The starting design was a 122-residue nanobody, modelled against a TetR family transcriptional regulator from Methanomethylophilus alvi. It sat along a helical stretch of the target, engaging it with one face of its framework as well as all three CDR loops.

Target sequence: MGRRPDPRTESTKMRIKKALLKYLCDSPFERITVKNICDSAGIDRGTFYTHYRNLSATLDEIIDEALEEEPSRRPYRCTLTDGQYNCPYGICDKVREHPEYGAVFFNESLTEKIIDRISSYSEAKYVASLTHQCDLSPEQARTLFLFQLNGCLAINRAAYRKGEKDWEETRDLVGGFIQGGLGRYKK

Starting design: QVQLQESGGGLVQPGGSLRLSCSASGSLSSIEYVGWYRQALGKQRELVANINKDGKAAYIDSVKGRFTISRDNAKNMVYLQMNSLKPEDTAVYFCNALKKVGEDSIDLLAYWGQGTQVTVSS

In silico complex, binder last:
Amino acid sequence: MGRRPDPRTESTKMRIKKALLKYLCDSPFERITVKNICDSAGIDRGTFYTHYRNLSATLDEIIDEALEEEPSRRPYRCTLTDGQYNCPYGICDKVREHPEYGAVFFNESLTEKIIDRISSYSEAKYVASLTHQCDLSPEQARTLFLFQLNGCLAINRAAYRKGEKDWEETRDLVGGFIQGGLGRYKK
Amino acid sequence: QVQLQESGGGLVQPGGSLRLSCSASGSLSSIEYVGWYRQALGKQRELVANINKDGKAAYIDSVKGRFTISRDNAKNMVYLQMNSLKPEDTAVYFCNALKKVGEDSIDLLAYWGQGTQVTVSS
């Protein structure tokens, strides 16, 4: 029988992550210090370092949790199948089901890191699907992947700031635009 | 569930050739797309070529005409023939398999090999 995680260790990690999320609501990541997090979480620095190498490691864990809800879940859709747009990266659904991740996804200092992490999960699937279902080169498919990912992040940020009335209309508008555009290239 | 193992990497002079092989522990005939990716030092991993179930291949521009991807579903093997190698082709090359989760072709699971080093130096 394998050992279960120490309940105090998990509570400490959760306090650290909650403190980082709280600071990310109002501060760029580069301005946040381990001291800030420790003071907010009510721990000393030694305790922080037993769990994380640095704040970037804490952030990586939060981002990975936000991008993956369950290890056995299906990957998000990212192609033309069924004529219905689905958010290929899960940003729309994840943020609305778990508002606490908004502090990460909508902090503009983290844009490059979030794009890189989503790409590591999704780019291969998107590019393979598009290059074989559409008259697009791999470079063109990657270009559209980046366009769509950055655009989806931007409209979710705009909706988040406004308190997002009419999100379903915006999602349908953007989905129709993406499918119409990709449909032009379908084999 | 699918395990992939690359081989055939090594050191080669510019203009030389290498053939990379990727063996799969599962059946390749059930795999929708198989491909080769590469990651040069300090760069993001990028597609080199992929091939679908029907044998249709796609290549990035920088390797078109020099590289050929193929799959042998009976032997559970994927190959990358690399000719006219350039120093810019130096990277770790990864085998990739994308398997449908179900009948919906947009739901794919990715499996990756451990990588094999290719070094092209004068």

Residues are numbered sequentially along each chain, with no antibody numbering scheme. All structures and outcomes here were computed, and none was checked by experiment.

The binder's Tyr33, in CDR1, lay across the target's Ala128, Ser129 and His132, and Asn50 and Asn52 of CDR2 also met that histidine. Framework residues Tyr37 and Trp112 covered the target's Ala124, while Leu47 and Ile60 reached its Pro138 and Glu139. CDR3 bridged the helical surface near the target's Lys125 and a neighbouring loop, where binder Asp107 formed a salt bridge with target Arg77. Each trial was built on, and compared with, the best design so far, called the parent.

Trial 1 changed leucine 98 to tyrosine and was predicted to impair binding severely. This CDR3 leucine had rested against the target's Ala124 and Lys125. The variant could not be placed reliably, so its contacts are unknown, but a rigid phenol ring may be too large where the binder lies so close to the helix.

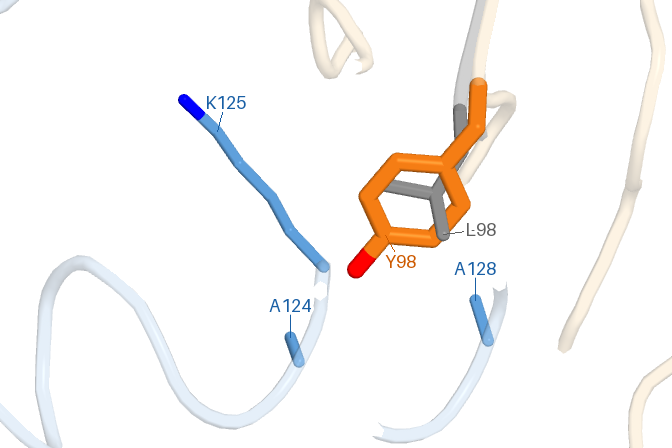
Leucine 98 to tyrosine near Ala124, Lys125 and Ala128, with the old side chain in gray, the new one in orange and the target's residues in blue. Here and below, any dashes link polar atoms that lie close in one sampled model; the discussion ignores those that don't recur across predictions.

Trial 2 combined alanine 58 to leucine, valine 101 to tyrosine, aspartate 104 to glutamine and alanine 110 to tyrosine, and it underperformed badly in silico. In the parent, Ala58 met the target's Pro138, Val101 and Ala110 only grazed its Pro75 and Lys125 respectively, and Asp104 had no regular partner. No dependable complex emerged. Every replacement added bulk, which suggests crowding without singling out a position.

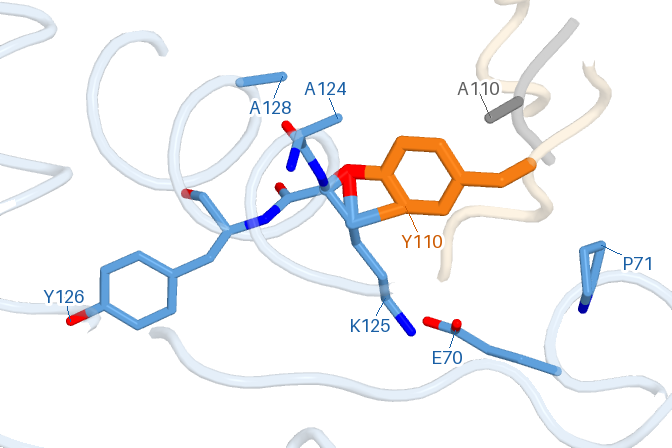
Alanine 110 to tyrosine, with the target's Glu70, Pro71, Ala124, Lys125, Tyr126 and Ala128.

Trial 3, isoleucine 106 to phenylalanine, outperformed the parent in silico. The CDR3 isoleucine had touched the target's Thr79 and Thr81, whereas the ring settled among its Cys78, Tyr126, Ser129 and Leu130. The backbone of binder Ser105 also gained a hydrogen bond to target Ser129. The broader nonpolar side chain probably seated CDR3 better against this largely hydrophobic patch. The variant became the parent.

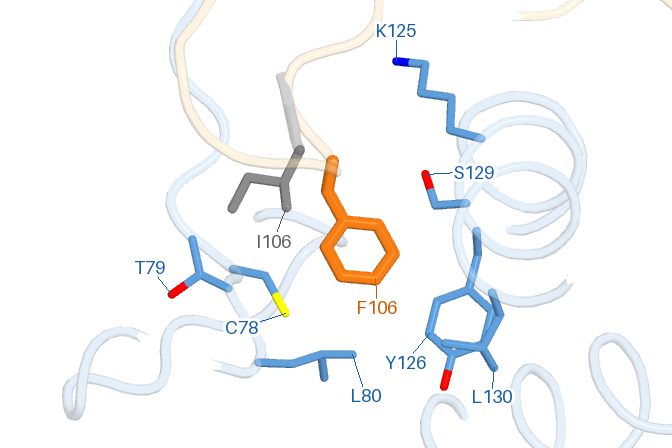
Isoleucine 106 to phenylalanine, with the target's Cys78, Thr79, Tyr126, Ser129 and Leu130.

Trial 4 made the edits tyrosine 33 to leucine, isoleucine 51 to threonine, lysine 56 to arginine and serine 105 to arginine. Together they were predicted to impair binding greatly. Tyr33 and Ser105 had both engaged the target's Ser129, Ile51 had brushed its His132, and Lys56 had sat near its similarly charged Lys187. The variant's placement was too uncertain to read. Losing the tyrosine ring is a plausible cause, though the other edits may have contributed.

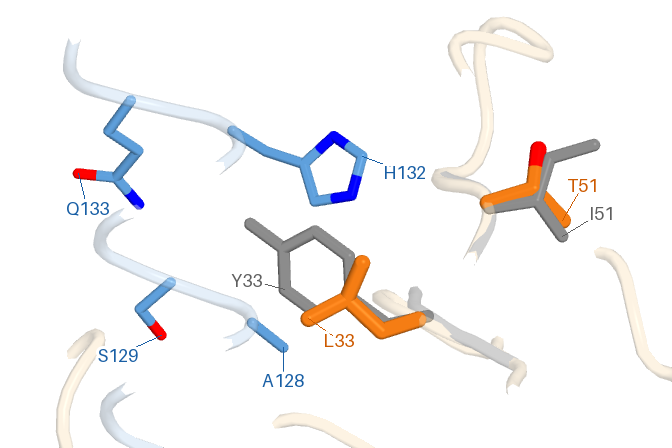
Tyrosine 33 to leucine and isoleucine 51 to threonine, laid onto the parent's pose beside the target's Ala128, Ser129, His132 and Gln133.

In trial 5, tyrosine 33 to threonine, isoleucine 51 to tyrosine, serine 105 to leucine and phenylalanine 106 to threonine left the design far behind the parent in silico. Small polar side chains replaced the rings that had covered the target from Tyr126 to His132, while the other two positions grew. Reduced packing could explain the result, but there was no credible model of the complex to check.

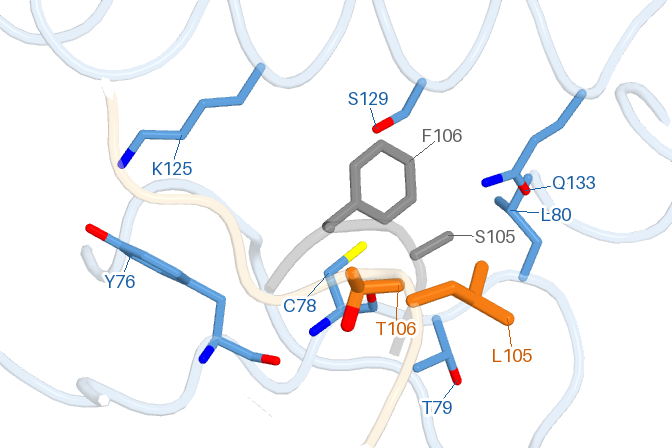
Phenylalanine 106 to threonine and serine 105 to leucine, laid onto the parent's pose near the target's Cys78, Thr79, Lys125, Ser129 and Gln133.

Trial 6 changed leucine 108 to tyrosine, and the predicted cost to binding was large. The tyrosine still lay against the target's Lys125, but the backbone hydrogen bond to that lysine disappeared, and binder Tyr33 lost touch with target Ser129. The larger side chain apparently nudged the binder out of position while finding no new partner.

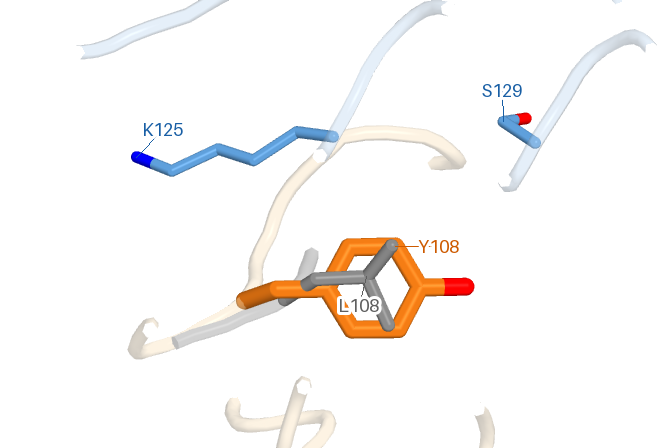
Leucine 108 to tyrosine, with the target's Lys125 and Ser129.

Trial 7, asparagine 96 to glutamine, underperformed by a wide margin in silico. Either amide, at the base of CDR3, only skimmed the target's Ala124. Elsewhere, however, binder Trp112 left Ala124, and binder Ser105 lost its hydrogen bond to target Ser129. One extra methylene may have disturbed the support beneath the loop.

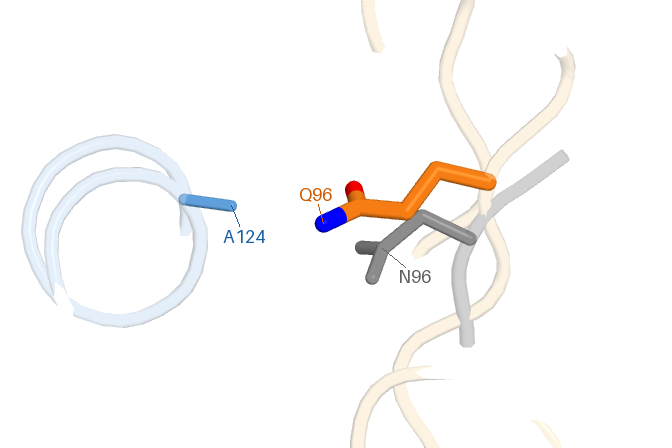
Asparagine 96 to glutamine, with the target's Ala124.

Trial 8 changed aspartate 104 to glutamate, with essentially no predicted effect on binding. The aspartate had touched the target's Thr79 and sat near its negatively charged Asp82, while the glutamate made only glancing contact with its Gln84. Neither acid appeared to contribute much in this parent, which was retained.

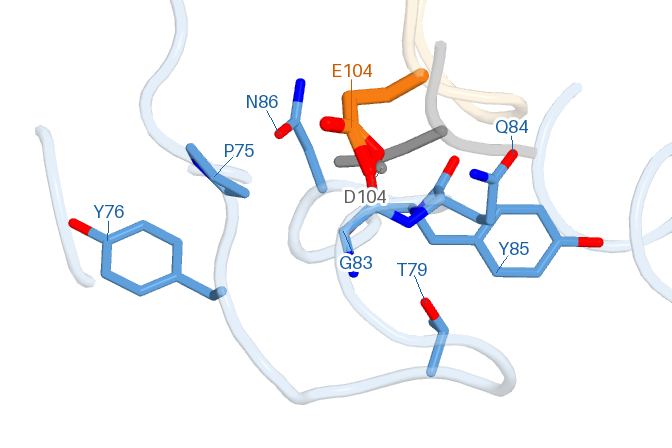
Aspartate 104 to glutamate, with the target's Thr79, Gly83, Gln84, Tyr85 and Asn86.

Trial 9 brought together lysine 56 to asparagine, alanine 58 to valine, glutamate 103 to proline and phenylalanine 106 to aspartate, and it roughly matched the parent in silico. Asp106 gave up the hydrophobic patch for a hydrogen bond to the target's Thr81, and binder Tyr33 and Ser105 both lost target Ser129. Meanwhile Asn56 removed the charge near the target's Lys187, Val58 sat more firmly on its Thr131 and Pro138, and position 103 stayed clear of it. Gains and losses may have cancelled, and the edits were not carried forward.

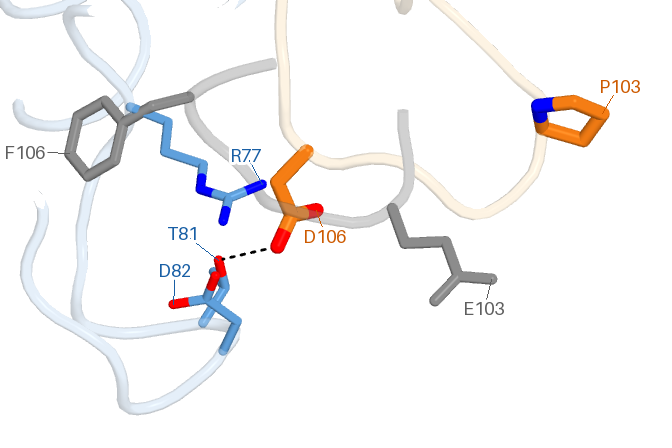
Phenylalanine 106 to aspartate and glutamate 103 to proline, with the parent laid onto the new pose near the target's Arg77, Thr81 and Asp82.

In trial 10, lysine 56 to glycine, aspartate 104 to asparagine, serine 105 to phenylalanine and leucine 109 to tyrosine were together predicted to improve binding. Phe105 kept the backbone hydrogen bond to the target's Ser129, paired its backbone with that of Gln84, and nestled against Tyr85, Leu130, Gln133 and Cys134. Asn104 hydrogen-bonded to the backbone of the target's Gly83, and binder Phe106 gained a backbone bond to target Asn86. Tyr109 reached the target's Glu70 and Pro71, where leucine had lacked a steady partner.

The edits also removed binder charges that had faced the target's Lys187 and Asp82. CDR3 now seemed to clasp the target's loop and helix together, although no single edit can take the credit. All four passed into the new parent.

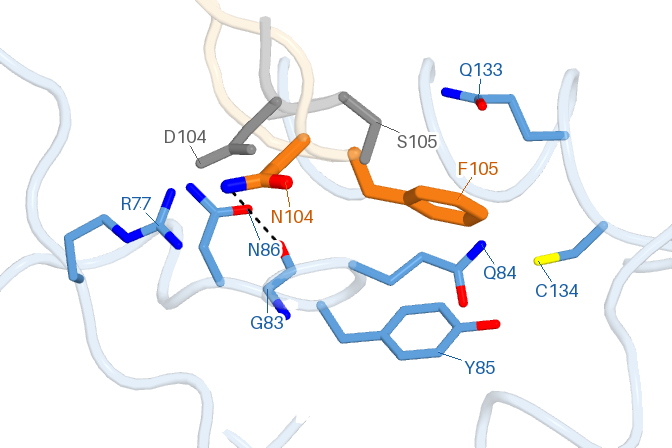
Serine 105 to phenylalanine and aspartate 104 to asparagine, with the target's Gly83, Gln84, Tyr85, Asn86, Gln133 and Cys134.

Trial 11, phenylalanine 106 to arginine, was predicted to impair binding sharply. The ring had been surrounded by the target's Tyr85, Asn86, Pro88, Tyr126, Ser129 and Leu130. Arginine instead lay by its Thr81, close to the positive charge of Arg77. Binder Phe105 lost the target's Gln84 and Tyr85, and Asn104 lost its Asn86. Lost packing and charge repulsion probably combined to loosen this whole section of CDR3.

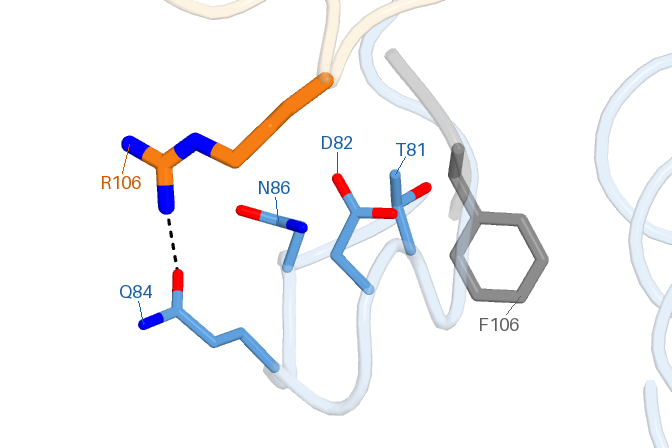
Phenylalanine 106 to arginine, with the parent laid onto the new pose near the target's Thr81, Asp82, Gln84 and Asn86.

Trial 12 combined tyrosine 33 to serine, asparagine 50 to leucine, leucine 108 to valine and tyrosine 109 to phenylalanine, and it underperformed heavily in silico. Ser33 retained only the target's His132, and Leu50 touched that histidine but could not replace the asparagine's hydrogen bond. Val108 left the target's Lys125, and Phe109 left its Glu70 and Pro71. The binder shifted, pulling Leu98 off the helix and breaking the bond from Gln44 to target Asp116. New hydrogen bonds to the target's Gln133 and Gln179 evidently did not compensate.

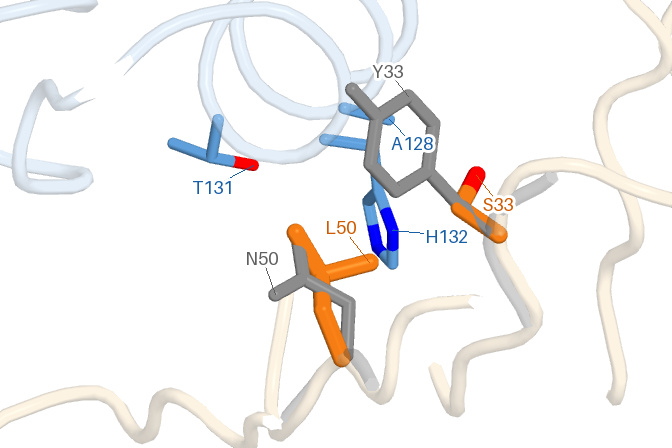
Tyrosine 33 to serine and asparagine 50 to leucine, with the parent laid onto the new pose near the target's Ala128, Thr131 and His132.

Trial 13 changed valine 101 to isoleucine and came out about level with the parent in silico. Both side chains only brushed the target's Pro75, so the added carbon presumably found little to bury. Valine stayed.

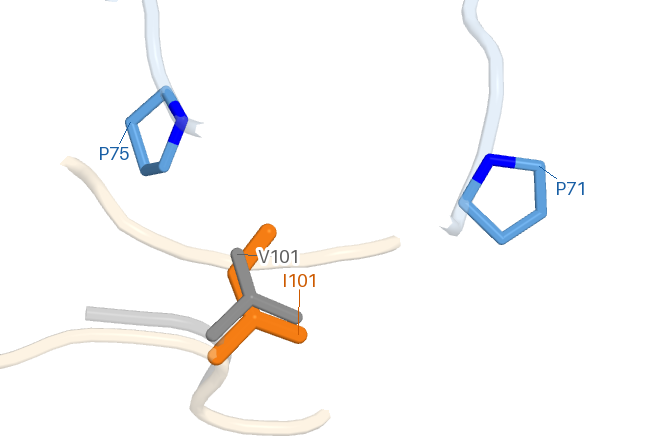
Valine 101 to isoleucine, with the target's Pro71 and Pro75.

With glutamate 103 to proline, phenylalanine 105 to serine, phenylalanine 106 to isoleucine and tyrosine 109 to leucine, trial 14 underperformed in silico. Ser105 hydrogen-bonded to the target's Ser129 but gave up the ring's wider contacts, and Ile106 touched only its Cys78. Neither Pro103 nor Leu109 engaged the target consistently. The result suggests that the CDR3 aromatics mattered as a group, without showing the share of each.

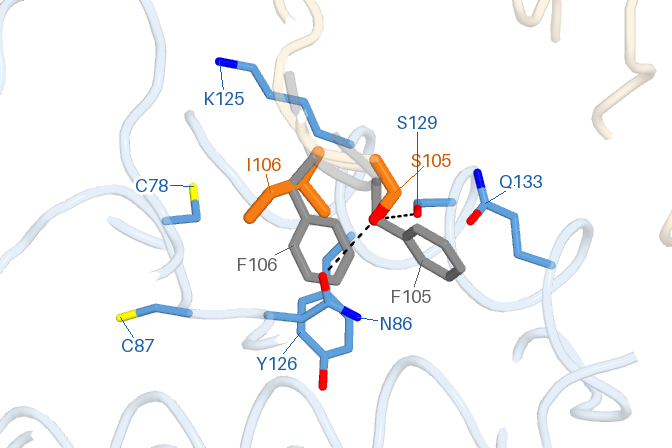
Phenylalanine 105 to serine and phenylalanine 106 to isoleucine, with the target's Cys78, Asn86, Tyr126, Ser129 and Gln133.

Trial 15, asparagine 52 to phenylalanine, was predicted to impair binding markedly. The asparagine had rested against the target's His132, alongside binder Tyr33 and Asn50. The variant found no well-defined position on the target, perhaps because this already occupied spot had no room for another ring.

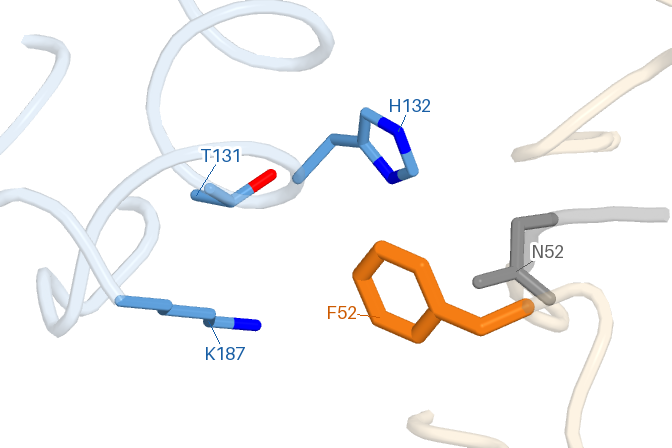
Asparagine 52 to phenylalanine, with the target's Thr131, His132 and Lys187.

Trial 16 made the edits glycine 56 to lysine, asparagine 104 to aspartate, phenylalanine 106 to aspartate and tyrosine 109 to leucine, and was predicted to impair binding. Lys56 again faced the target's Lys187, while Leu109 kept its Pro71 but not Glu70. Both aspartates moved to the target's Arg77, with Asp104 forming a salt bridge. Phe105, though unchanged, lost the target's Gln84 and Tyr85. The salt bridge seemed a poor exchange for that fit, and Phe105 appeared to depend on its neighbours.

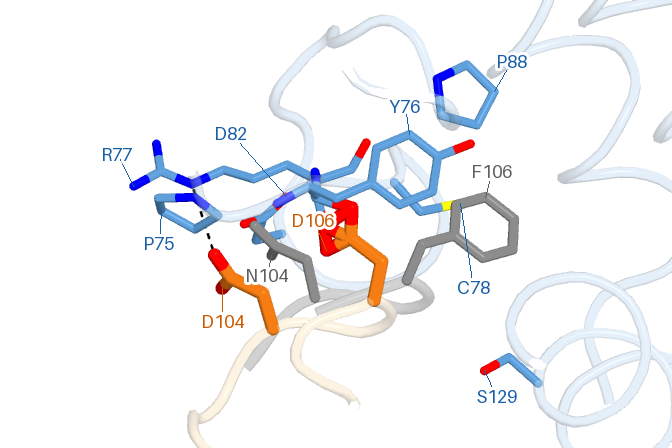
Phenylalanine 106 to aspartate and asparagine 104 to aspartate, with the target's Arg77, Cys78, Asp82, Pro88 and Ser129.

Trial 17 changed tyrosine 33 to lysine and fell far below the parent in silico. The tyrosine had covered the target's Ala128, Ser129 and His132 and hydrogen-bonded to its Gln133. The variant yielded no trustworthy arrangement. A flexible, charged chain probably could not replace a flat ring on this surface, which fits the poor showing of the combinations carrying leucine, threonine or serine here.

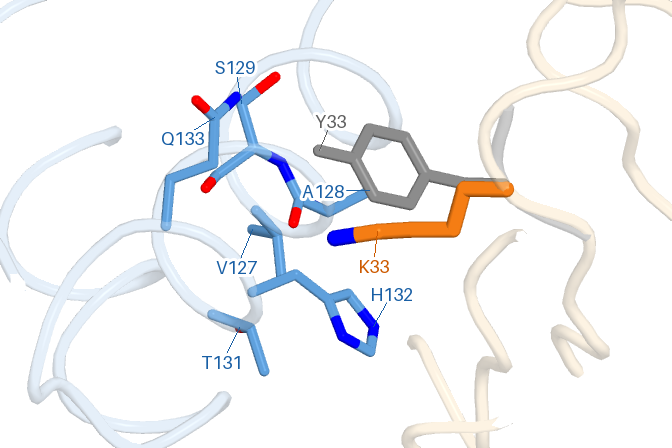
Tyrosine 33 to lysine, laid onto the parent's pose beside the target's Ala128, Ser129, His132 and Gln133.

The best design overall came from trial 10. It carried isoleucine 106 to phenylalanine, lysine 56 to glycine, aspartate 104 to asparagine, serine 105 to phenylalanine and leucine 109 to tyrosine. It far outperformed the starting design in silico, although its modelled interface was only moderately confident.

Final design: QVQLQESGGGLVQPGGSLRLSCSASGSLSSIEYVGWYRQALGKQRELVANINKDGGAAYIDSVKGRFTISRDNAKNMVYLQMNSLKPEDTAVYFCNALKKVGENFFDLYAYWGQGTQVTVSS

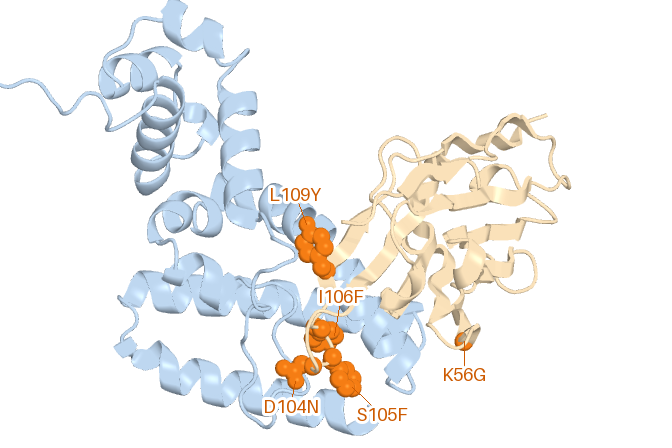
The whole final complex, with the target in pale blue, the binder in pale orange and the side chains that differ from the start as orange spheres.

For this target, the predictions favored a binder that held both the helical surface from Ala124 to Gln133 and the loop from Gly83 to Pro88. On the helix, that meant tyrosine at binder position 33, compact amides at 50 and 52 beside the target's His132, leucines at 98 and 108 against its Lys125, and the short asparagine at 96. Framework Tyr37 and Trp112 covered the target's Ala124 in both the starting and final models, but were never varied.

Between helix and loop, the predictions favored phenylalanines at binder positions 105 and 106, reaching the target's Tyr85 and Leu130 and supported by backbone hydrogen bonds. Evidence was most direct for position 106, although aspartate there had been tolerated in one combination before the loop contacts formed. A neutral amide at 104, tyrosine at 109 and glycine at 56 were favored only as part of a set. The edits to avoid, on these predictions, were added bulk at 52, 96, 98 or 108, loss of the ring at 33, and a positive charge at 106 near the target's Arg77.